The binder covers a mostly helical patch on a response regulator receiver domain-containing protein from Reichenbachiella. The patch has a hydrophobic middle of leucine, isoleucine and methionine, with acidic residues on one side, basic residues on the other, and a loop carrying proline and phenylalanine along its edge.

The target sequence is: MLRKALIVDDEDDIGLMVSRILTKEGLQAEHVNRIAAAKDKVQDGEYQAYLLDLNLPDGTGFDLIPLIRAQSPNARVIVISAHDGVYEMERVAQEKVHTFIKKPFTKSQIIEAIQGLEVQ

The starting design is a helical minibinder of 94 residues: NPNEEKTKKELIKIAKKLYKKLVKHFEKKAGGGPVTEKLIMEALAFAYKESRKAKREVRKKVKSPKLLYFLTKLLAEVFLSFDDYLQKEQARRQ

Modelled complex:
Amino acid sequence: MLRKALIVDDEDDIGLMVSRILTKEGLQAEHVNRIAAAKDKVQDGEYQAYLLDLNLPDGTGFDLIPLIRAQSPNARVIVISAHDGVYEMERVAQEKVHTFIKKPFTKSQIIEAIQGLEVQ
Amino acid sequence: NPNEEKTKKELIKIAKKLYKKLVKHFEKKAGGGPVTEKLIMEALAFAYKESRKAKREVRKKVKSPKLLYFLTKLLAEVFLSFDDYLQKEQARRQ
């Protein structure tokens, strides 16, 4: 089985960029652009990594983290956001986010964020 | 569809012009000096900004979801190719 990642970002070009990076690194990548669609995917429960934008049309990506943890307690949560204020960074620490990446990202940042990812 | 193919060719031309603009802007900023991490991040920030601008301009004239997705693929390729170029230039100037 390939390692699987879910990308949640409302900008389709960001989703495609990250998907291409992850696929080249040997992951199976899926992209959704709404929290509602992400919730459906989280219920499937088969992703080893979740790459979350915080600002989505239907809410905050932080709201997905409790659902991810309930389904997959050890899944790797990576945040990719334009915002790195005090509130965001405190929530990142509280939710045990593995890596925070401020937009714009580099290919190397994405690759480093998924290093050591294992099939669970 | 010949009109679709004509539009795709124009979108490819836009993407190629964007890539050239990104390289030119970076070369002007870097001059002949070392490629620092700060310069790379500034170049990628510029790339992101210009890509969004190009997408907005195309959306004024192109309404087809299929063609807009094709553009999204082109812009993703421009960004990833430019990132590769920056890494190569950093290594070359070491």
């Amino acid at each position: 089985m390939l390692r699987k990642a879910l990308i949640v970002d409302d900008e389709d070009d960001i989703g495609l960029m990250v998907s291409r990076i992850l696929t080249k690194e040997g992951l199976q990548a899926e992209h959704v652009n709404r929290i509602a669609a992400a919730k459906d995917k989280v219920q499937d429960g088969e992703y080893q990594a979740y790459l979350l934008d915080l600002n989505l049309p239907d809410g905050t990506g932080f709201d997905l983290i409790p659902l991810i943890r309930a389904q997959s307690p050890n899944a790797r949560v990576i945040v990719i956001s334009a915002h790195d204020g005090v509130y965001e960074m405190e929530r990142v620490a509280q939710e045990k986010v593995h890596t925070f990446i401020k937009k714009p990202f580099t290919k190397s940042q994405i690759i480093e964020a998924i290093q050591g990812l294992e099939v669970q | 569809n010949p009109n679709e193919e004509k539009t795709k060719k124009e979108l490819i031309k836009i993407a190629k012009k964007l890539y050239k603009k990104l390289v030119k802007h970076f070369e002007k900023k870097a001059g002949g000096g070392p490629v620092t991490e700060k310069l790379i991040m500034e170049a990628l920030a510029f790339a992101y900004k210009e890509s969004r601008k190009a997408k907005r301009e195309v959306r004024k004239k192109v309404k087809s979801p299929k063609l807009l997705y094709f553009l999204t693929k082109l812009l993703a390729e421009v960004f990833l190719s430019f990132d590769d170029y920056l890494q190569k230039e950093q290594a070359r100037r070491q």

All structures and binding changes described here come from computation, and none from the lab. Each variant is made from the template, the best design so far, and compared with it.

The Y48W edit enlarges a residue on the binder's second helix, where Tyr48 hydrogen bonds to the target's Glu11 and rests against its Ile14. If you make this edit, predicted binding stays about level. Tryptophan loses the hydrogen bond but spreads over target residues Glu11, Asp13, Ile14 and Met17, so wider contact may offset the loss. The template keeps tyrosine.

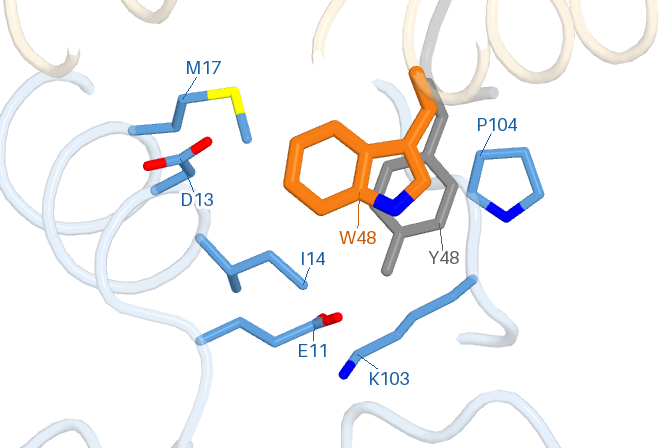
Y48W, with the old side chain in gray, the new one in orange, and target residues including Glu11, Asp13, Ile14 and Met17 in blue. Each close-up shows one of several predicted models, with close polar atoms joined by dashes; a bond that most other predictions lack is treated as absent in the text.

On the binder's third helix, L80T replaces a leucine that lies against the target's Arg20 and Ile21. This variant is predicted to be a far worse binder than the template. It has no reliable bound position from which to read contacts, but a short, polar threonine probably cannot fill the space that leucine fits.

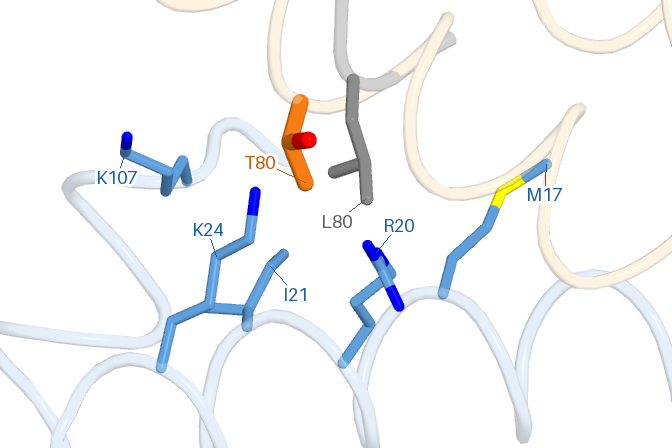
L80T beside the target's Met17, Arg20 and Ile21.

The binder is changed by A45S, which adds a hydroxyl where its second helix meets the target's Pro104. What follows for modelled binding is no net effect. Serine touches the same proline, suggesting that either small side chain will do, and alanine stays.

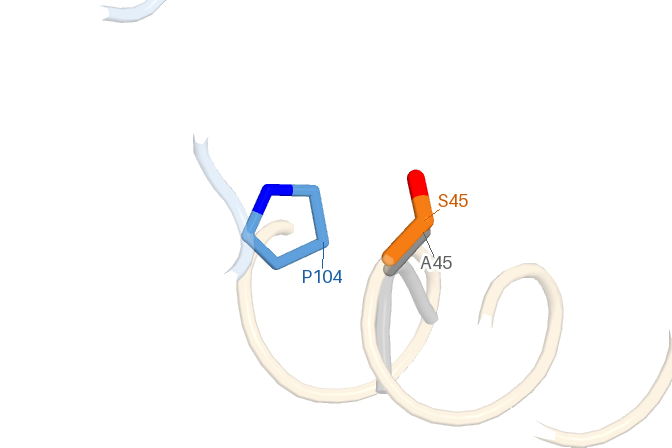
A45S beside the target's Pro104.

L80F puts an aromatic ring in place of the binder leucine that contacts the target's Arg20 and Ile21. If you make this edit, predicted binding drops steeply, and no dependable complex emerges. Since threonine also fares badly, the site seems to need leucine's size and shape as well as its hydrophobicity. The template keeps Leu80.

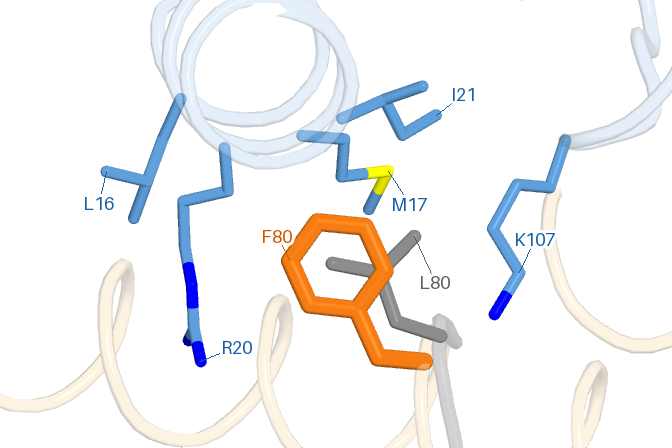
L80F among the target's Leu16, Met17, Arg20, Ile21 and Lys107.

M41Q makes a second-helix residue more polar, at a spot where the binder's Met41 only grazes the target's Pro104 and Thr106. The variant is expected to bind about as well as the template and is set aside. Glutamine brushes the same pair and the target's Gln109, so the position is probably too peripheral to matter much.

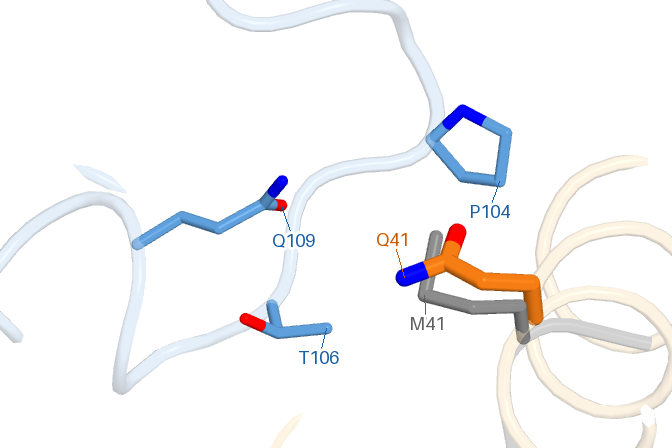
M41Q near the target's Pro104, Thr106 and Gln109.

The binder is changed by K73E, reversing the charge of a third-helix lysine that leans on the target's Leu16. What follows is a predicted gain in binding, and this variant becomes the template. Glutamate keeps the Leu16 contact, and a backbone hydrogen bond to the target's Arg20 appears. Removing a positive charge near that arginine is a plausible source of the benefit.

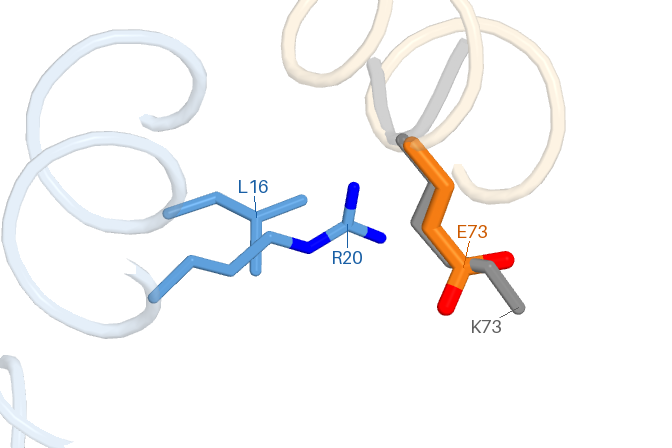
K73E with the target's Leu16 and Arg20.

S51H brings a ring to the binder's second helix, where Ser51 makes only faint contact with the target's Asp13. If you make this edit, computed binding hardly moves, and serine is retained. Histidine skims the target's Met17 instead, and apparently neither residue engages enough to contribute.

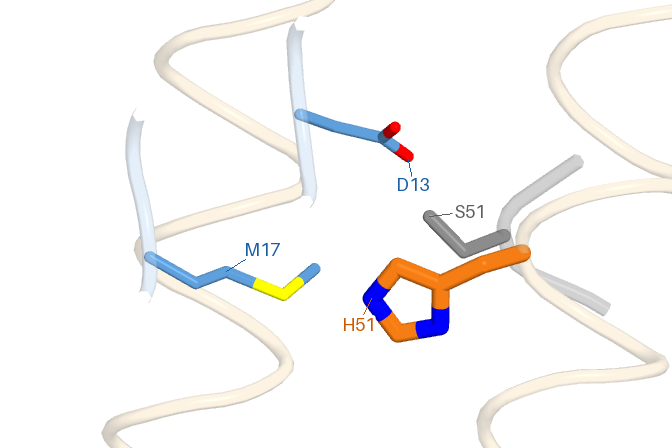
S51H near the target's Asp13 and Met17.

F79G removes a whole side chain from the binder's third helix, where Phe79 presses against the target's Met17 and Phe105. This variant is predicted to be a far better binder and takes over as the template. Glycine scarcely reaches Met17, but the binder's Tyr48 now lies against the target's Glu11, and its Leu80 trades contact with the target's Lys107 for Met17. The bulky ring may have been holding the helices away from a better fit, so a residue that makes contacts is not necessarily helping.

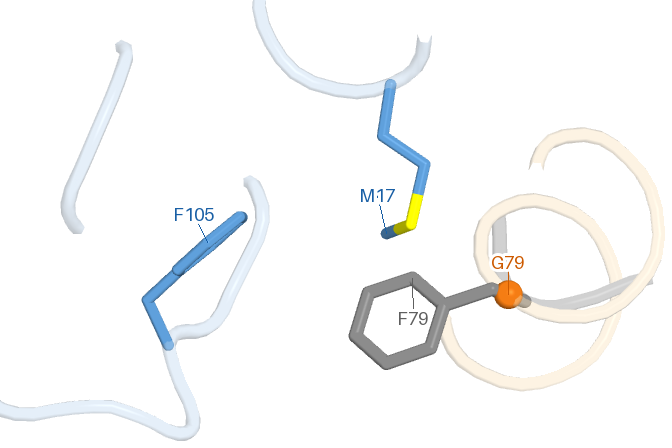
F79G opposite the target's Met17 and Phe105.

The binder is changed by L75V, shortening a third-helix leucine that sits against the target's Asp13. No net effect on binding is predicted, and leucine stays. Valine preserves the contact, which suggests that the extra reach is unnecessary.

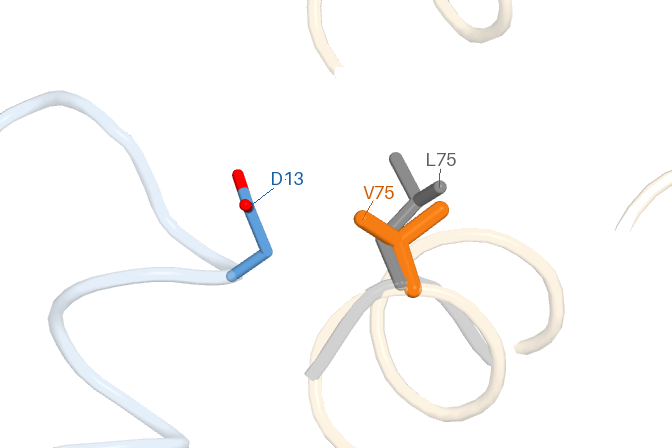
L75V beside the target's Asp13.

R52K exchanges one basic residue for another on the binder's second helix, where Arg52 now forms salt bridges with the target's Glu11 and Asp13. If you make this edit, expected binding holds roughly steady, so the template is unchanged. Lysine loses both bridges and only just reaches Glu11. The bridges may be worth little, as is common where water competes for charged groups.

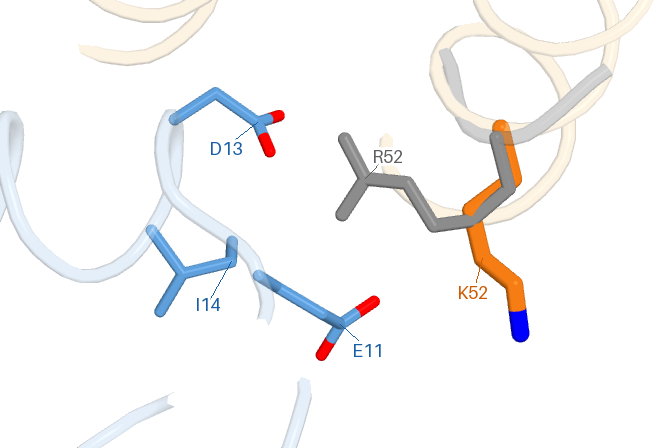
R52K with the target's Glu11, Asp13 and Ile14.

L75R places a positive charge where the binder's Leu75 meets the target's Asp13. The variant is modelled as about equal to the template and is not kept. Arginine maintains the contact and adds a salt bridge to Asp13, but the binder's Lys55 loses its own bridge to that residue, and its Ala76 loses contact with the target's Met17. The gain and losses may cancel.

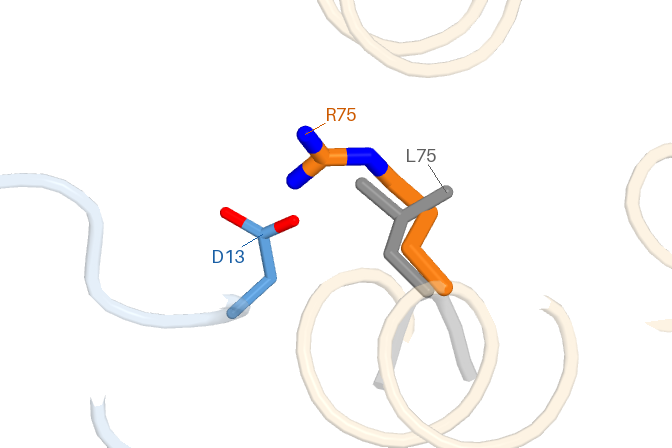
L75R beside the target's Asp13.

The binder is changed by D83E, lengthening a third-helix aspartate that touches the target's Lys107 and hydrogen bonds to its backbone. What follows for predicted binding is little change, and aspartate remains. Glutamate keeps both interactions and reaches the target's Thr106. Meanwhile the binder's Leu80 regains Lys107 and its Leu44 lets go of Thr106, so contact seems merely redistributed.

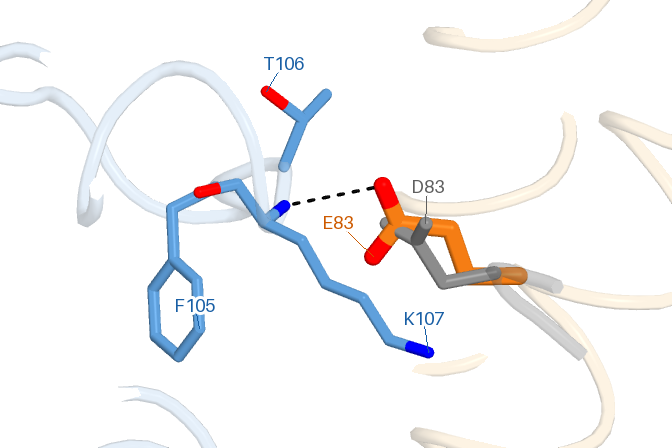
D83E with the target's Phe105, Thr106 and Lys107.

R52N removes the charge with which the binder's Arg52 pairs with the target's Glu11 and Asp13. If you make this edit, computed binding stays put, as does the template. Asparagine makes only glancing contact with Glu11. Together with the lysine variant, this suggests that neither the bridges nor the charge here is essential.

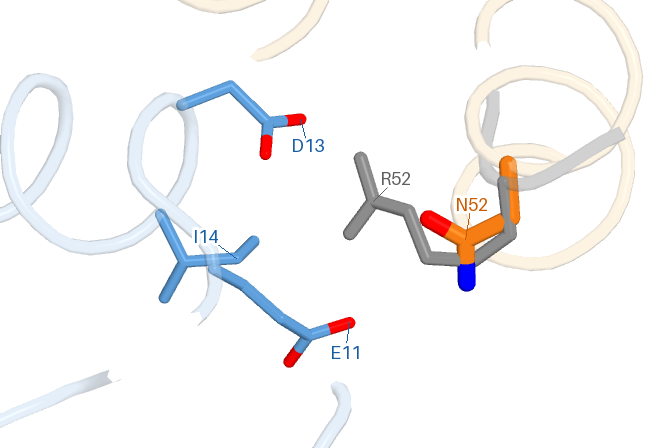
R52N with the target's Glu11, Asp13 and Ile14.

A76K introduces a long, charged side chain on the binder's third helix, where Ala76 nestles against the target's Leu16 and Met17. The variant is predicted to bind far worse than the template and is dropped. It cannot be placed on the target with confidence, probably because lysine has no room where the two helices meet.

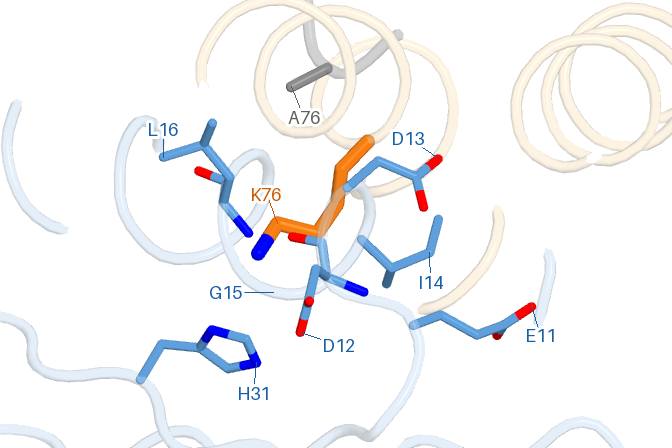
A76K laid onto the template's pose, with target residues including Asp13, Ile14, Gly15 and Leu16.

The binder is changed by E73F, replacing the glutamate that rests on the target's Leu16. The modelled result is essentially unchanged binding, and glutamate stays. Phenylalanine also lies on Leu16. That a neutral residue serves equally well supports the idea that the earlier gain came from losing lysine more than from adding an acid.

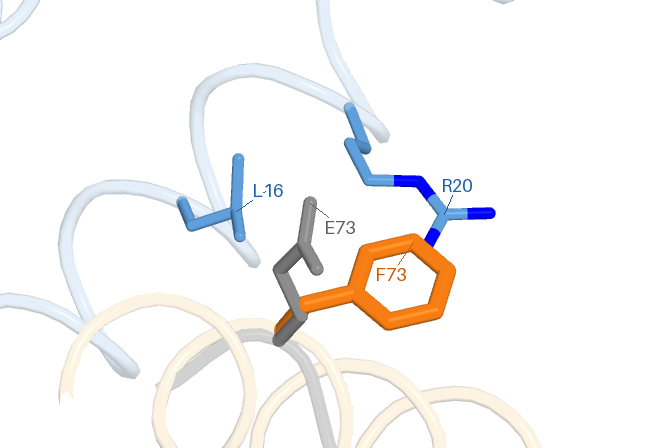
E73F with the target's Leu16 and Arg20.

S81A takes the hydroxyl from a serine on the binder's third helix that has no consistent contact with the target. If you make this edit, predicted binding remains much the same, and the template keeps serine. Alanine makes no lasting contact either, which likely explains the indifference.

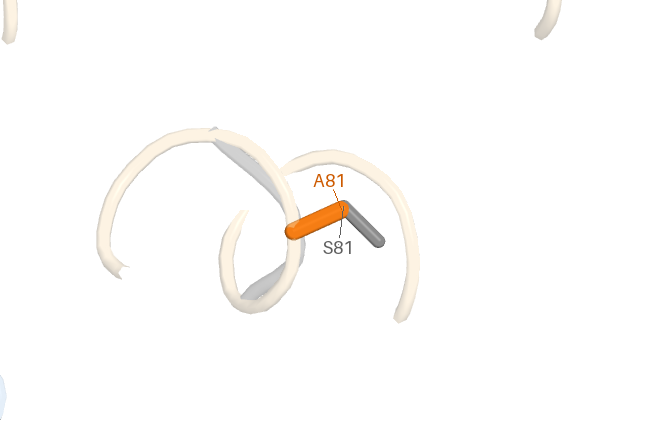
S81A, with no target residue close enough to be drawn.

T72A trims a third-helix threonine of the binder that abuts the target's Asp12 and Asp13. This variant is expected to be a better binder and becomes the template. Alanine still touches both aspartates. The binder's Lys55 gains a salt bridge to the target's Glu11 and contact with Asp13, while the binder's Tyr69 settles against Asp12. The smaller side chain may let its neighbours approach the acidic edge more closely.

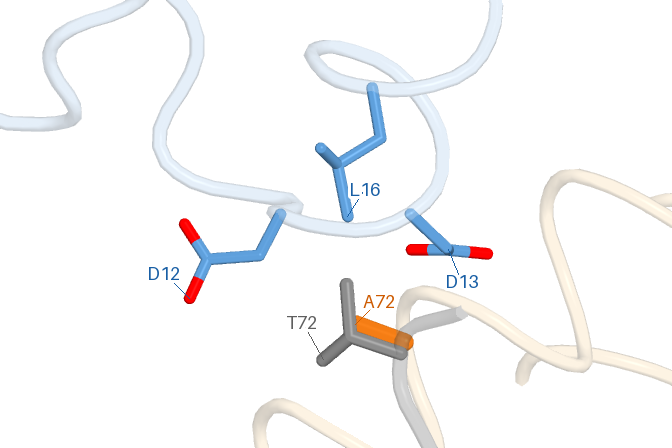
T72A opposite the target's Asp12, Asp13 and Leu16.

The binder is changed by A76R, at the alanine facing the target's Leu16 and Met17. What follows is a severe loss of predicted binding, so the edit is discarded. No trustworthy bound arrangement is found. Like lysine, arginine is probably too large for the gap.

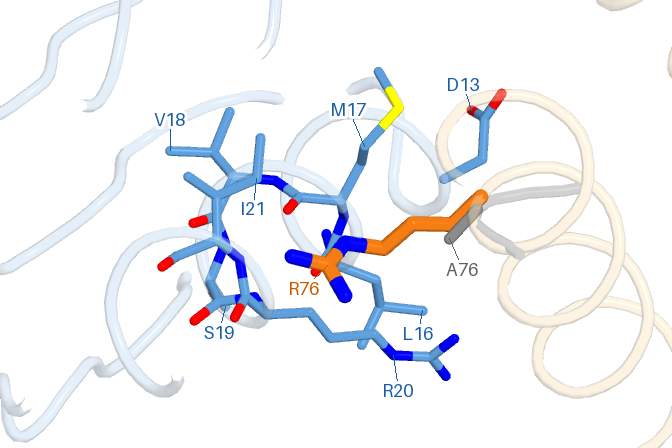
A76R laid onto the template's pose, with target residues including Leu16, Met17 and Arg20.

A76W sets a large, uncharged ring system where the binder's Ala76 meets the same hydrophobic pair, the target's Leu16 and Met17. If you make this edit, modelled binding falls sharply, and alanine is retained. Again the binder's placement is uncertain. With charged and aromatic replacements faring alike, bulk is the likeliest shared problem.

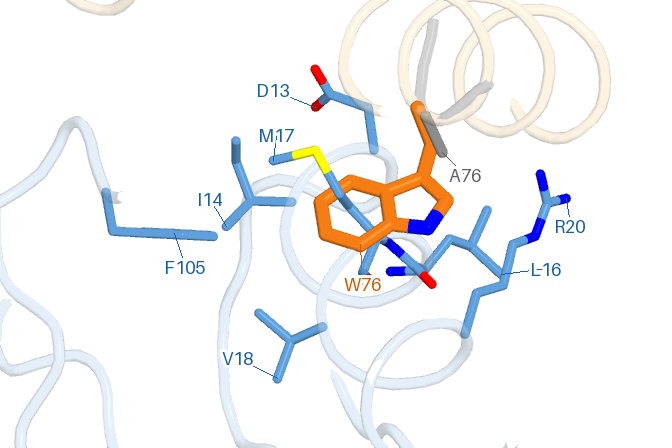
A76W laid onto the template's pose, with target residues including Leu16, Met17 and Phe105.

The best design overall carries K73E, F79G and T72A. It is predicted to bind far better than the starting design, with a confidently modelled interface.

Its sequence is: NPNEEKTKKELIKIAKKLYKKLVKHFEKKAGGGPVTEKLIMEALAFAYKESRKAKREVRKKVKSPKLLYFLAELLAEVGLSFDDYLQKEQARRQ

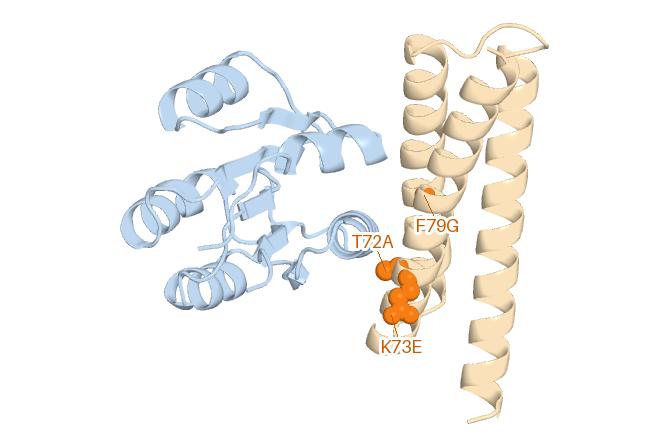
The final complex, with the target in pale blue, the binder in pale orange and the K73E, F79G and T72A sites as orange spheres.

The predictions favor a binder whose third helix lies close against the target's Leu16, Met17, Arg20 and Ile21. On the binder, that means alanine at 76 and leucine at 80, with small residues nearby: glycine over phenylalanine at 79, and alanine over threonine at 72. At 73, glutamate is preferred to lysine, and phenylalanine does about as well.

Around this core, the binder's Glu77 and Asp84 pair with the target's Arg20 and Lys107, and its Lys55 pairs with the target's Glu11 and Asp13. The binder's Leu44 covers the target's Pro104 and Thr106, and its Tyr69 covers the target's Asp12 and Leu16, though no variant tests these five positions. The binder accepts tyrosine or tryptophan at 48 and either acid at 83, while the edits tried at 41, 45, 51, 52, 75 and 81 make little predicted difference. What the predictions disfavor most is bulk at binder positions 76 and 79, and exchanging its Leu80 for a small polar or an aromatic residue.